Nanobody variants against an AlpA family transcriptional regulator

The starting design was a 122-residue nanobody modelled against helices and adjoining loops of an AlpA family transcriptional regulator from Alphaproteobacteria, with all three of its complementarity-determining regions (CDRs) in contact. All structures and binding effects described here were predicted by computation, and none was measured experimentally.

Target sequence: MKIIMKRGYCPKCLEELGVLNSPDQLRVLEAQGKFPRRVAPLMWDADEVDDWLERFTGIRPQRPVCDC

Starting design: EVQLVESGGGVVQPGGSLRLSCAASGFSLEDMILYWYRQAAGIERELIASIIDDDVTYYVDSVKGRFTISRDNSENTMYLQMNSLRAEDTGLYYCAAADASPSRWRNGKTYWGQGTLVTVSS

Co-folded model of the target and the binder:
């Protein structure tokens, strides 16, 4: 049996991906349910964020260089 | 009946401007991601702009700085302001809308307009 660890994004990864221009925009979208929910404090599931970006921009992102 | 209807297309000279409108009926645009796509002859339809909420926007490089996507929730309408038009902007322009919520979008439908033709003639 192989355990697969889910990849996570921290705020630095979100910034590198260009997800949002400011923390305030992110907080507004989260409050409205228009962004993936956090899986831990300041941490989002990478696959869910990639899906969100693909839906928003039509392009699934390349893996960012950040290390979370 | 649920539909999106584009308007504002036409013939314009290079360097000119057009404003496209896309009105929704039968559903609300307020909680949707809104999109503009274009399709040139012989090419697959491409996303050119999108907007979430009032001010979170995305543009492809070829239109950035020239096109502006916006929405007016009170009119249930979205817009594309196109400035500094070029011959390569010629094509059929479609609006689209999809649920903005990650928890709902797998069960949600993407709504499409029928397209409005923009011709930039030299």
């Amino acid at each position: 049996m192989k355990i697969i660890m889910k990849r996570g994004y921290c705020p630095k990864c979100l910034e590198e991906l260009g997800v949002l221009n400011s923390p305030d925009q992110l907080r507004v979208l989260e409050a409205q349910g228009k962004f993936p929910r956090r899986v831990a404090p300041l941490m989002w599931d990478a696959d869910e964020v990639d899906d969100w970006l693909e839906r928003f921009t039509g392009i699934r992102p390349q893996r960012p260089v950040c290390d979370c | 009946e649920v539909q999106l209807v584009e308007s504002g297309g036409g013939v314009v000279q290079p360097g000119g401007s057009l404003r496209l409108s896309c009105a929704a009926s039968g559903f609300s645009l307020e909680d949707m991601i809104l999109y503009w796509y274009r399709q040139a002859a012989g090419i697959e339809r491409e996303l050119i702009a999108s907007i979430i909420d009032d001010d979170v926007t995305y543009y492809v490089d070829s239109v950035k700085g020239r096109f502006t996507i916006s929405r007016d929730n009170s009119e249930n309408t979205m817009y594309l302001q196109m400035n500094s038009l070029r011959a390569e902007d010629t094509g059929l322009y479609y609006c689209a809308a999809a649920d903005a919520s990650p928890s709902r979008w797998r069960n949600g439908k993407t709504y499409w307009g029928q397209g409005t033709l923009v011709t930039v003639s030299s």

Residues are numbered sequentially along each chain, not by an antibody scheme, and all changes were made in the binder. In CDR2, Ser50, Ile52, Val56 and Tyr58 gathered around target Phe56. Binder Ile33 and Trp105 lay against target Arg55, while binder Tyr35 and Asp99 hydrogen-bonded to it. Binder Ala100 and Pro102 met the loop carrying target Lys34. Salt bridges joined binder Asp31 to that lysine and binder Arg106 to target Asp51.

Trial 1 put threonine in place of Ile52 and tyrosine in place of Asp53, and predicted affinity was far lower. Ile52 had rested on target Trp52 and Phe56, whereas Asp53 only grazed the surface. The variant could not be placed reliably, so lost hydrophobic contact and crowding by tyrosine remained possibilities only.

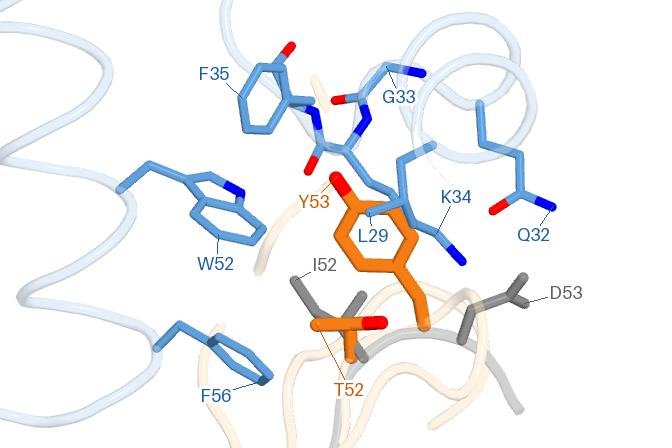
Tyrosine for Asp53 and threonine for Ile52, overlaid on the earlier pose near target Lys34, Trp52 and Phe56, with old side chains gray, new ones orange and target residues blue. Throughout, dashed lines are the polar contacts of just the one model drawn; the text counts only contacts that most of the models share.

Trial 2, with asparagine in place of Asp55 and glycine in place of both Asp99 and Ser101, greatly underperformed the starting design in silico. The Asp99 backbone had hydrogen-bonded to target Arg55, and Ser101 to the backbone of target Gly33. No dependable binding geometry emerged, perhaps because the glycines loosened CDR3.

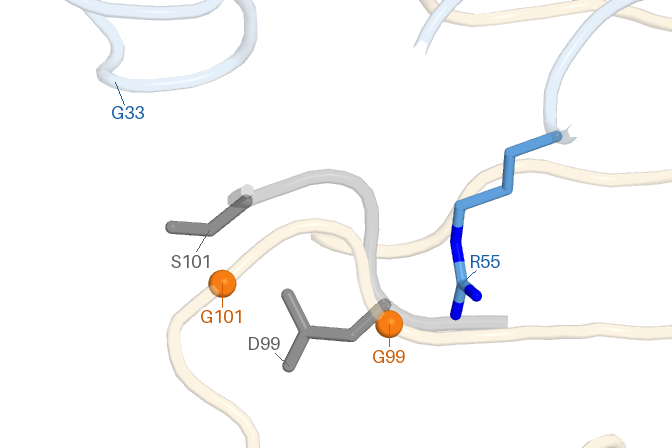
Glycines for Asp99 and Ser101, overlaid on the earlier pose beside target Gly33 and Arg55.

In trial 3, glycine in place of Ser50 and leucine in place of Val56 were expected to reduce affinity. Leucine additionally reached target Trp52, and binder Asp55 gained hydrogen bonds to target Asn21 and Gln25. Glycine, however, gave up serine's packing on target Phe56 and its hydrogen bond to that residue's backbone, which may have outweighed the gains.

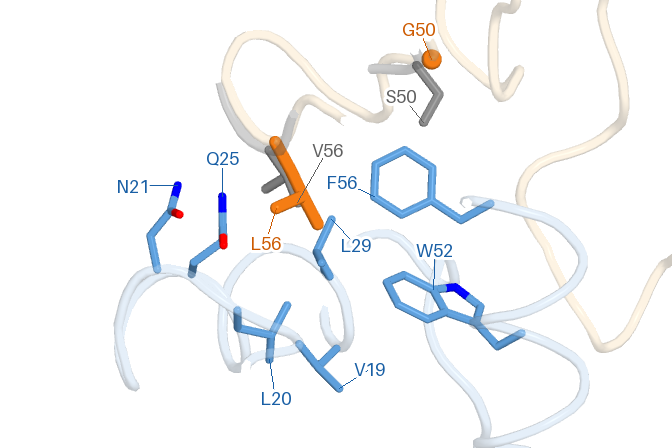
Leucine for Val56 and glycine for Ser50, with target Leu20, Gln25, Trp52 and Phe56.

Trial 4 introduced tyrosine in place of both Glu30 and Ile52 and was far inferior by the score. Glu30 had only brushed target Lys34, but Ile52 sat against target Trp52 and Phe56, where a large ring might not fit. The variant's placement was uncertain.

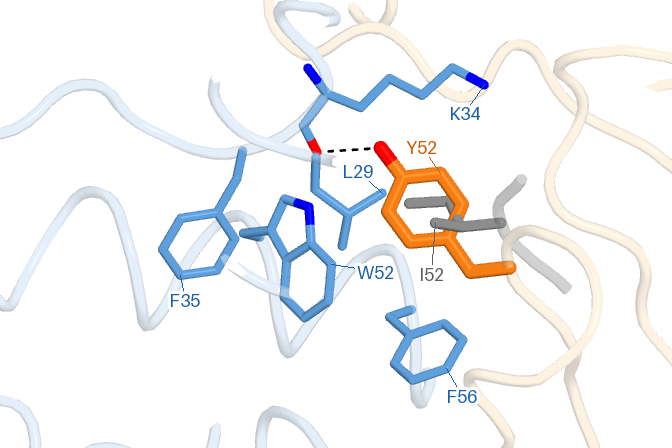
Tyrosine for Ile52, with target Leu29, Trp52 and Phe56.

With glutamate in place of Asp53 and serine in place of Ala100, trial 5 left predicted affinity about the same. The longer glutamate formed a salt bridge with target Lys34, and serine lay against that lysine as alanine had. The added charge pair brought no evident net benefit, and the starting sequence remained the working design.

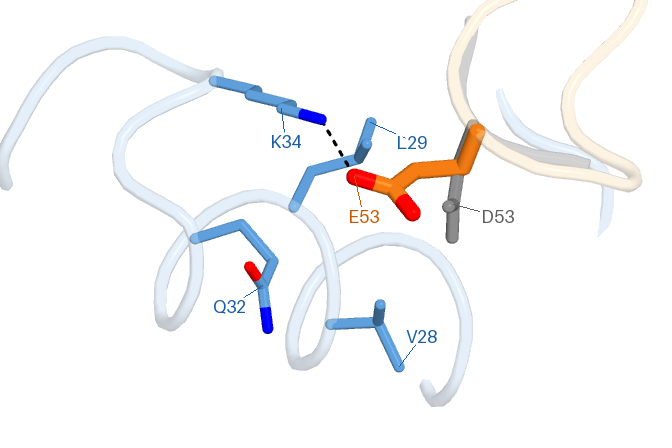
Glutamate for Asp53, with target Gln32 and Lys34.

Trial 6 combined glycine in place of Asp31, asparagine in place of Ile51 and tyrosine in place of Trp105, and it underperformed in silico. The salt bridge to target Lys34 disappeared, and tyrosine kept none of tryptophan's packing on target Asp51, Trp52 and Arg55. Binder Ser101 also lost its hydrogen bond, and binder Arg106 approached the like-charged target Arg55. Any of these could have contributed.

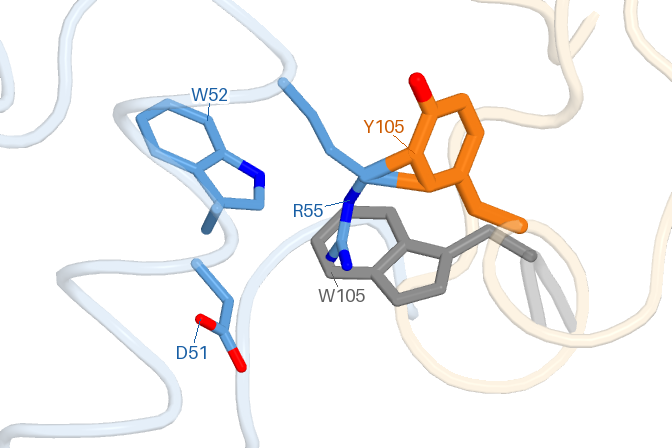
Tyrosine for Trp105, with target Asp51, Trp52 and Arg55.

Phenylalanine in place of Ser50 and glutamate in place of Asp99 gave trial 7 a far lower predicted affinity. The original residues had hydrogen-bonded to target Phe56 and Arg55, respectively. Phenylalanine lacks serine's hydroxyl and may have been too bulky, although no reliable complex was available to show this.

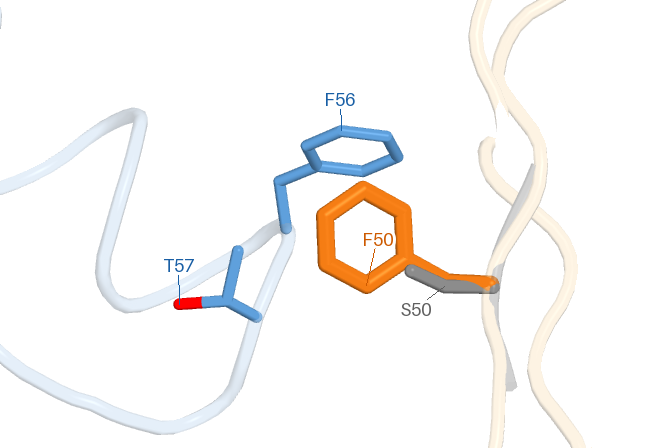
Phenylalanine for Ser50, overlaid on the earlier pose beside target Phe56 and Thr57.

Trial 8, with isoleucine in place of binder Leu29 and glycine in place of Asp53, outperformed the working design in silico. Binder position 29 made no lasting contact before or after, and position 53 still only skimmed the target, but binder Asp55 gained a hydrogen bond to target Gln25. Glycine's backbone freedom may have let CDR2 settle closer. Both changes were carried forward.

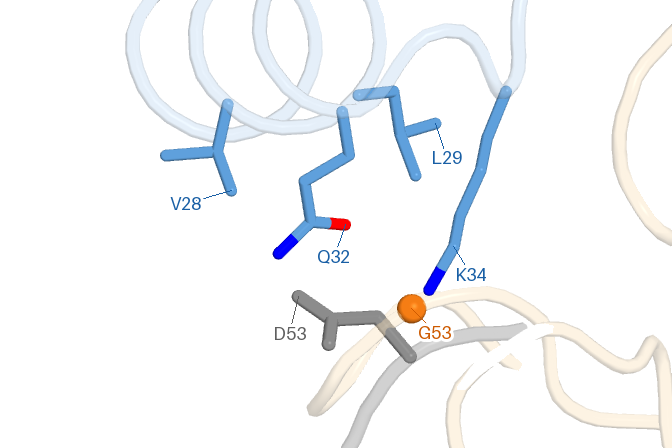
Glycine for Asp53, with target Val28, Leu29, Gln32 and Lys34.

In trial 9, tyrosine in place of both Ser101 and Trp105 was expected to reduce affinity sharply. Ser101 had been in slight contact with target Gly33, while Trp105 covered target Asp51, Trp52 and Arg55. The variant had no trustworthy placement, possibly reflecting crowding at one site and lost packing at the other.

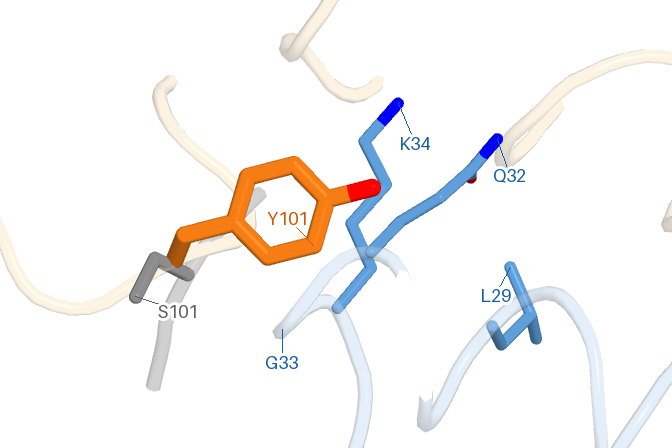
Tyrosine for Ser101, overlaid on the earlier pose near target Gln32, Gly33 and Lys34.

Trial 10 put alanine in place of Ile52 and leucine in place of both Val56 and Trp105, and it was far inferior by the score. Together, the original side chains had covered much of the target's hydrophobic surface, including Leu20, Leu29, Trp52 and Phe56. Shrinking two of them plausibly undermined that cover, but the modelled complex was too uncertain to interpret.

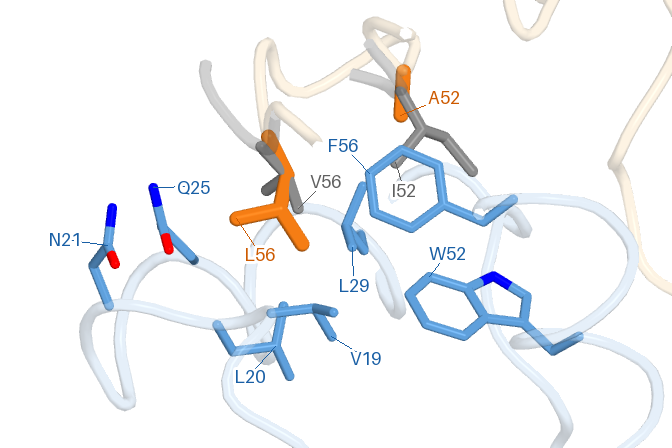
Leucine for Val56 and alanine for Ile52, overlaid on the earlier pose near target Leu20, Trp52 and Phe56.

With histidine in place of Asp55 and leucine in place of Tyr58, trial 11 greatly underperformed in silico. Histidine lost the hydrogen bond to target Gln25. Leucine still lay on target Phe56 and Thr57, though perhaps less snugly than the flat aromatic ring. These modest differences did not fully explain so large a drop.

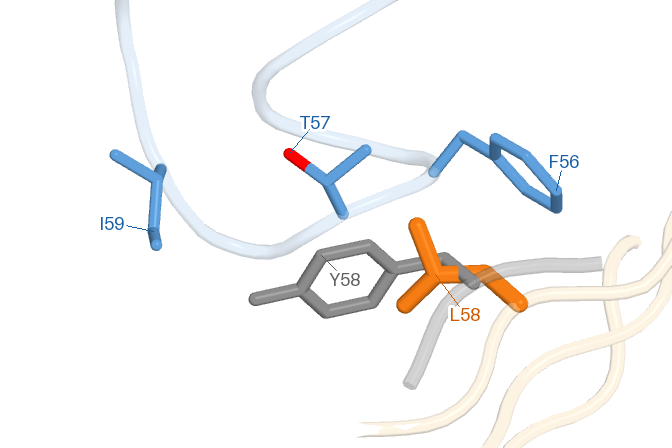
Leucine for Tyr58, with target Phe56, Thr57 and Ile59.

Trial 12 placed valine in place of Ile51 and threonine in place of Ala100, and predicted affinity was lower. Position 51 stayed marginal, while the branched threonine lost alanine's contact with target Lys34. Binder Asp31 and Trp105 engaged that lysine as Pro102 left it, and CDR2 lost contacts with target Leu20 and Gln25, suggesting a less favorable seating overall.

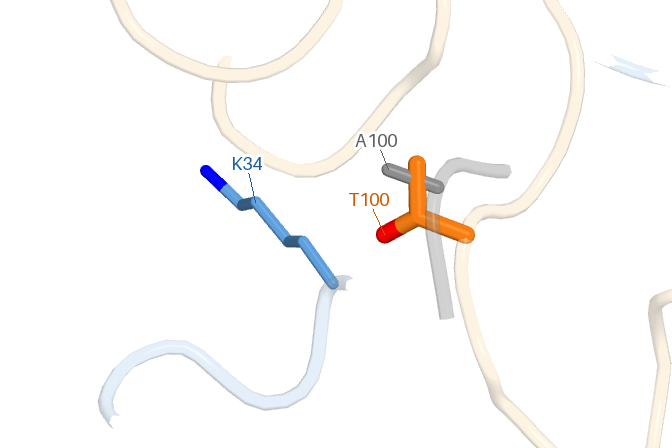
Threonine for Ala100, with target Lys34.

Aspartate in place of Glu30 and tryptophan in place of Ile51 made trial 13 inferior by the score. Position 30 kept a backbone hydrogen bond to target Lys34, position 51 still scarcely reached target Phe56, and binder Asp54 gained a hydrogen bond to target Gln32. The contacts did not account for the decline.

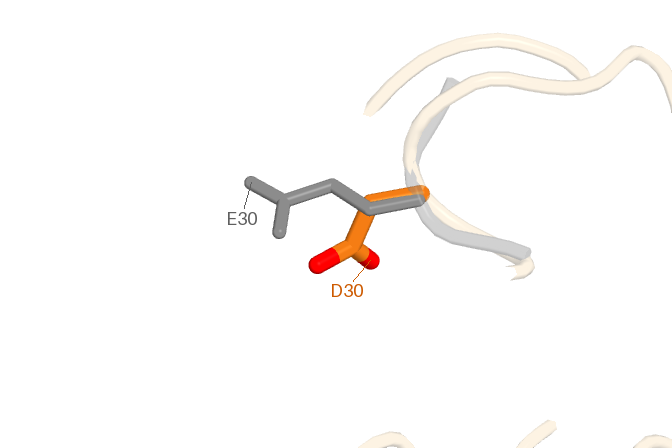
Aspartate for Glu30, with no target residue near enough to be drawn.

In trial 14, asparagine in place of Ser101, glutamate in place of Ser103 and serine in place of Gly108 were expected to enhance affinity. Position 103, previously without a stable contact, formed a salt bridge with target Arg37, and binder Arg106 regained its pairing with target Asp51. Asn101 and Ser108 touched the target only lightly. Charge complementarity was a likely explanation, although no change was tested alone. All three entered the working design.

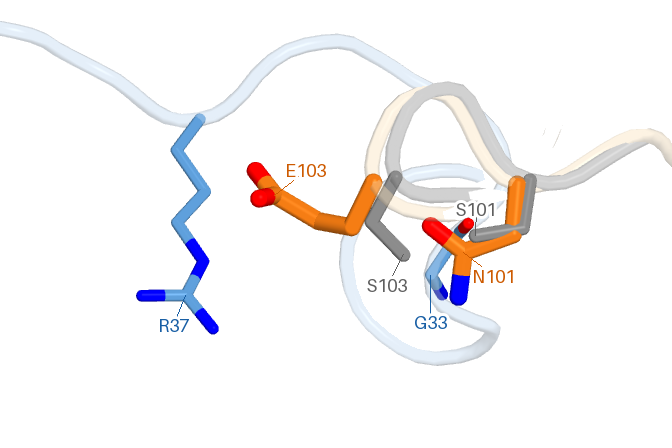
Asparagine for Ser101 and glutamate for Ser103, with target Gly33 and Arg37.

Trial 15, with leucine in place of both Ile33 and Tyr35, underperformed in silico. Leu33 stayed on target Arg55 and also reached target Phe56. Leu35, having no hydroxyl, lost the hydrogen bond to the target Arg55 backbone, and binder Asp55 lost its bond to target Gln25. The extra packing apparently did not compensate.

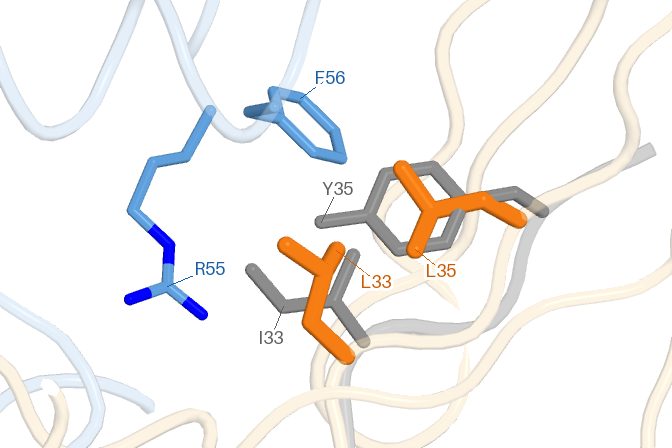
Leucines for Ile33 and Tyr35, with target Arg55 and Phe56.

Trial 16 introduced glutamate in place of Tyr58 and tyrosine in place of Trp105, and predicted affinity was far lower. Tyr58 had rested on target Phe56 and Thr57, a surface probably ill suited to a carboxylate, and Trp105 on target Asp51, Trp52 and Arg55. The new contacts could not be assigned with confidence.

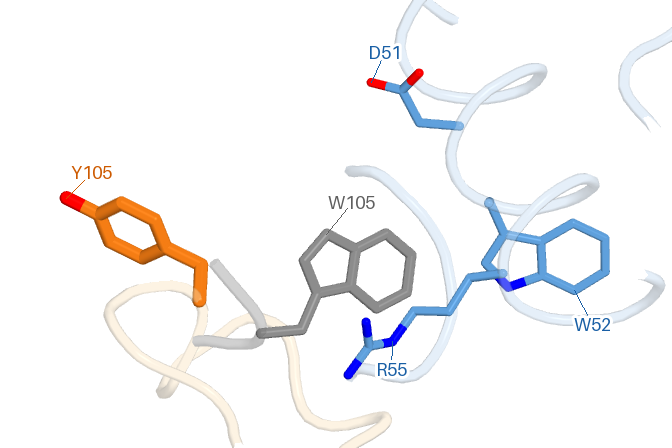
Tyrosine for Trp105, overlaid on the earlier pose beside target Asp51, Trp52 and Arg55.

With threonine in place of Gly53 and aspartate in place of Trp105, trial 17 was comparable by the score. Aspartate exchanged tryptophan's broad packing for contact and a salt bridge with target Arg55, while threonine settled on target Leu29. Binder Ile52 gained a backbone hydrogen bond to target Lys34, but binder Asp55 and Val56 lost contacts. Gains and losses seemingly balanced, and neither change was kept.

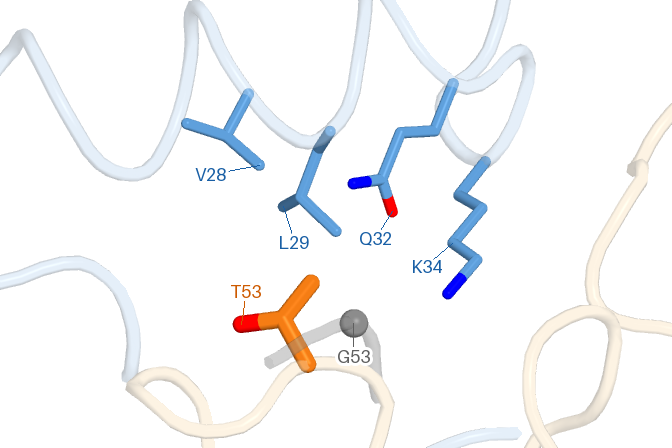
Threonine for Gly53, with target Val28, Leu29, Gln32 and Lys34.

Trial 18 combined valine in place of Ile52, isoleucine in place of Val56 and arginine in place of Tyr58, and was expected to reduce affinity. Ile56 and Arg58 preserved their predecessors' packing, and arginine added hydrogen bonds to the backbone of target Gly18 and Val19. However, the shorter Val52 no longer reached target Lys34, and the hydrogen bond to target Gln25 and salt bridge to target Asp51 were lost, possibly at greater cost.

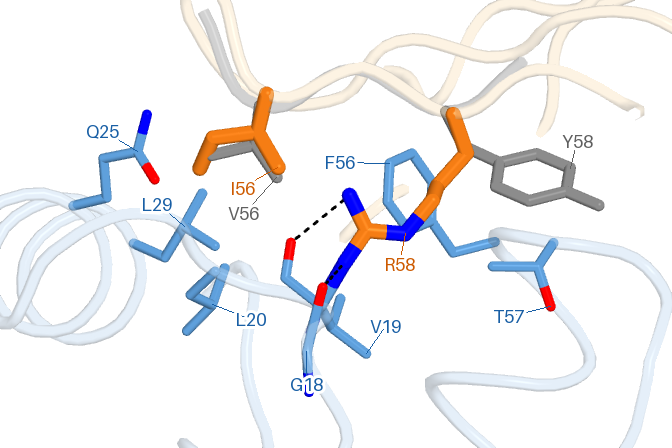
Isoleucine for Val56 and arginine for Tyr58, with target Gly18, Val19, Phe56 and Thr57.

Trial 19, with valine in place of Pro102 and arginine in place of Trp105, was inferior by the score. Valine retained proline's packing on target Lys34, Phe35 and Pro36 and added a backbone hydrogen bond with target Gly33. Arginine lay against target Arg55 alone, where like charges probably repelled, and binder Arg106 lost its salt bridge to target Asp51.

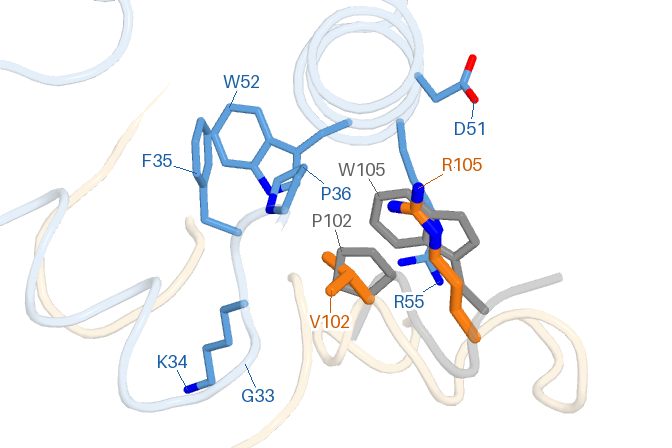
Valine for Pro102 and arginine for Trp105, with target Gly33, Lys34, Asp51 and Arg55.

The best design overall was that of trial 14, whose predicted affinity was far higher than that of the start and whose interface was modelled with confidence. It differed from the start by Ile29, Gly53, Asn101, Glu103 and Ser108.

Final design: EVQLVESGGGVVQPGGSLRLSCAASGFSIEDMILYWYRQAAGIERELIASIIGDDVTYYVDSVKGRFTISRDNSENTMYLQMNSLRAEDTGLYYCAAADANPERWRNSKTYWGQGTLVTVSS

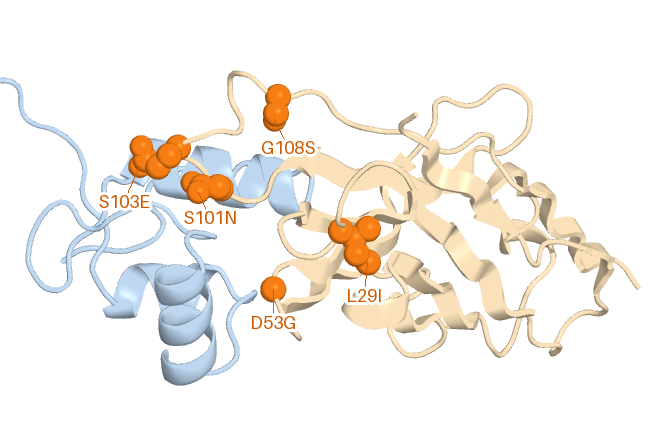
The whole final complex, with the target pale blue, the binder pale orange and side chains that differ from the start as orange spheres.

Because changes always came in groups, preferences at single positions remained inferences. The predictions favored a close hydrophobic fit around target Trp52 and Phe56, supplied by branched aliphatic residues at binder positions 52 and 56, an aromatic Tyr58 and a small, hydrogen-bonding Ser50. Target Arg55 was best met by binder Ile33, the Tyr35 hydroxyl, the Asp99 backbone and Trp105, although aspartate at 105 was tolerated alongside Thr53. Compact Ala100 and Pro102 suited the loop at target Lys34. At the rim, the predictions favored binder Gly53 and matched polar partners, namely Asp55 for target Gln25, Glu103 for target Arg37 and Arg106 for target Asp51. They disfavored variants that replaced binder Ser50, Ile51, Ile52 or Tyr58, added glycines to CDR3, or put tyrosine, leucine or positively charged arginine at position 105.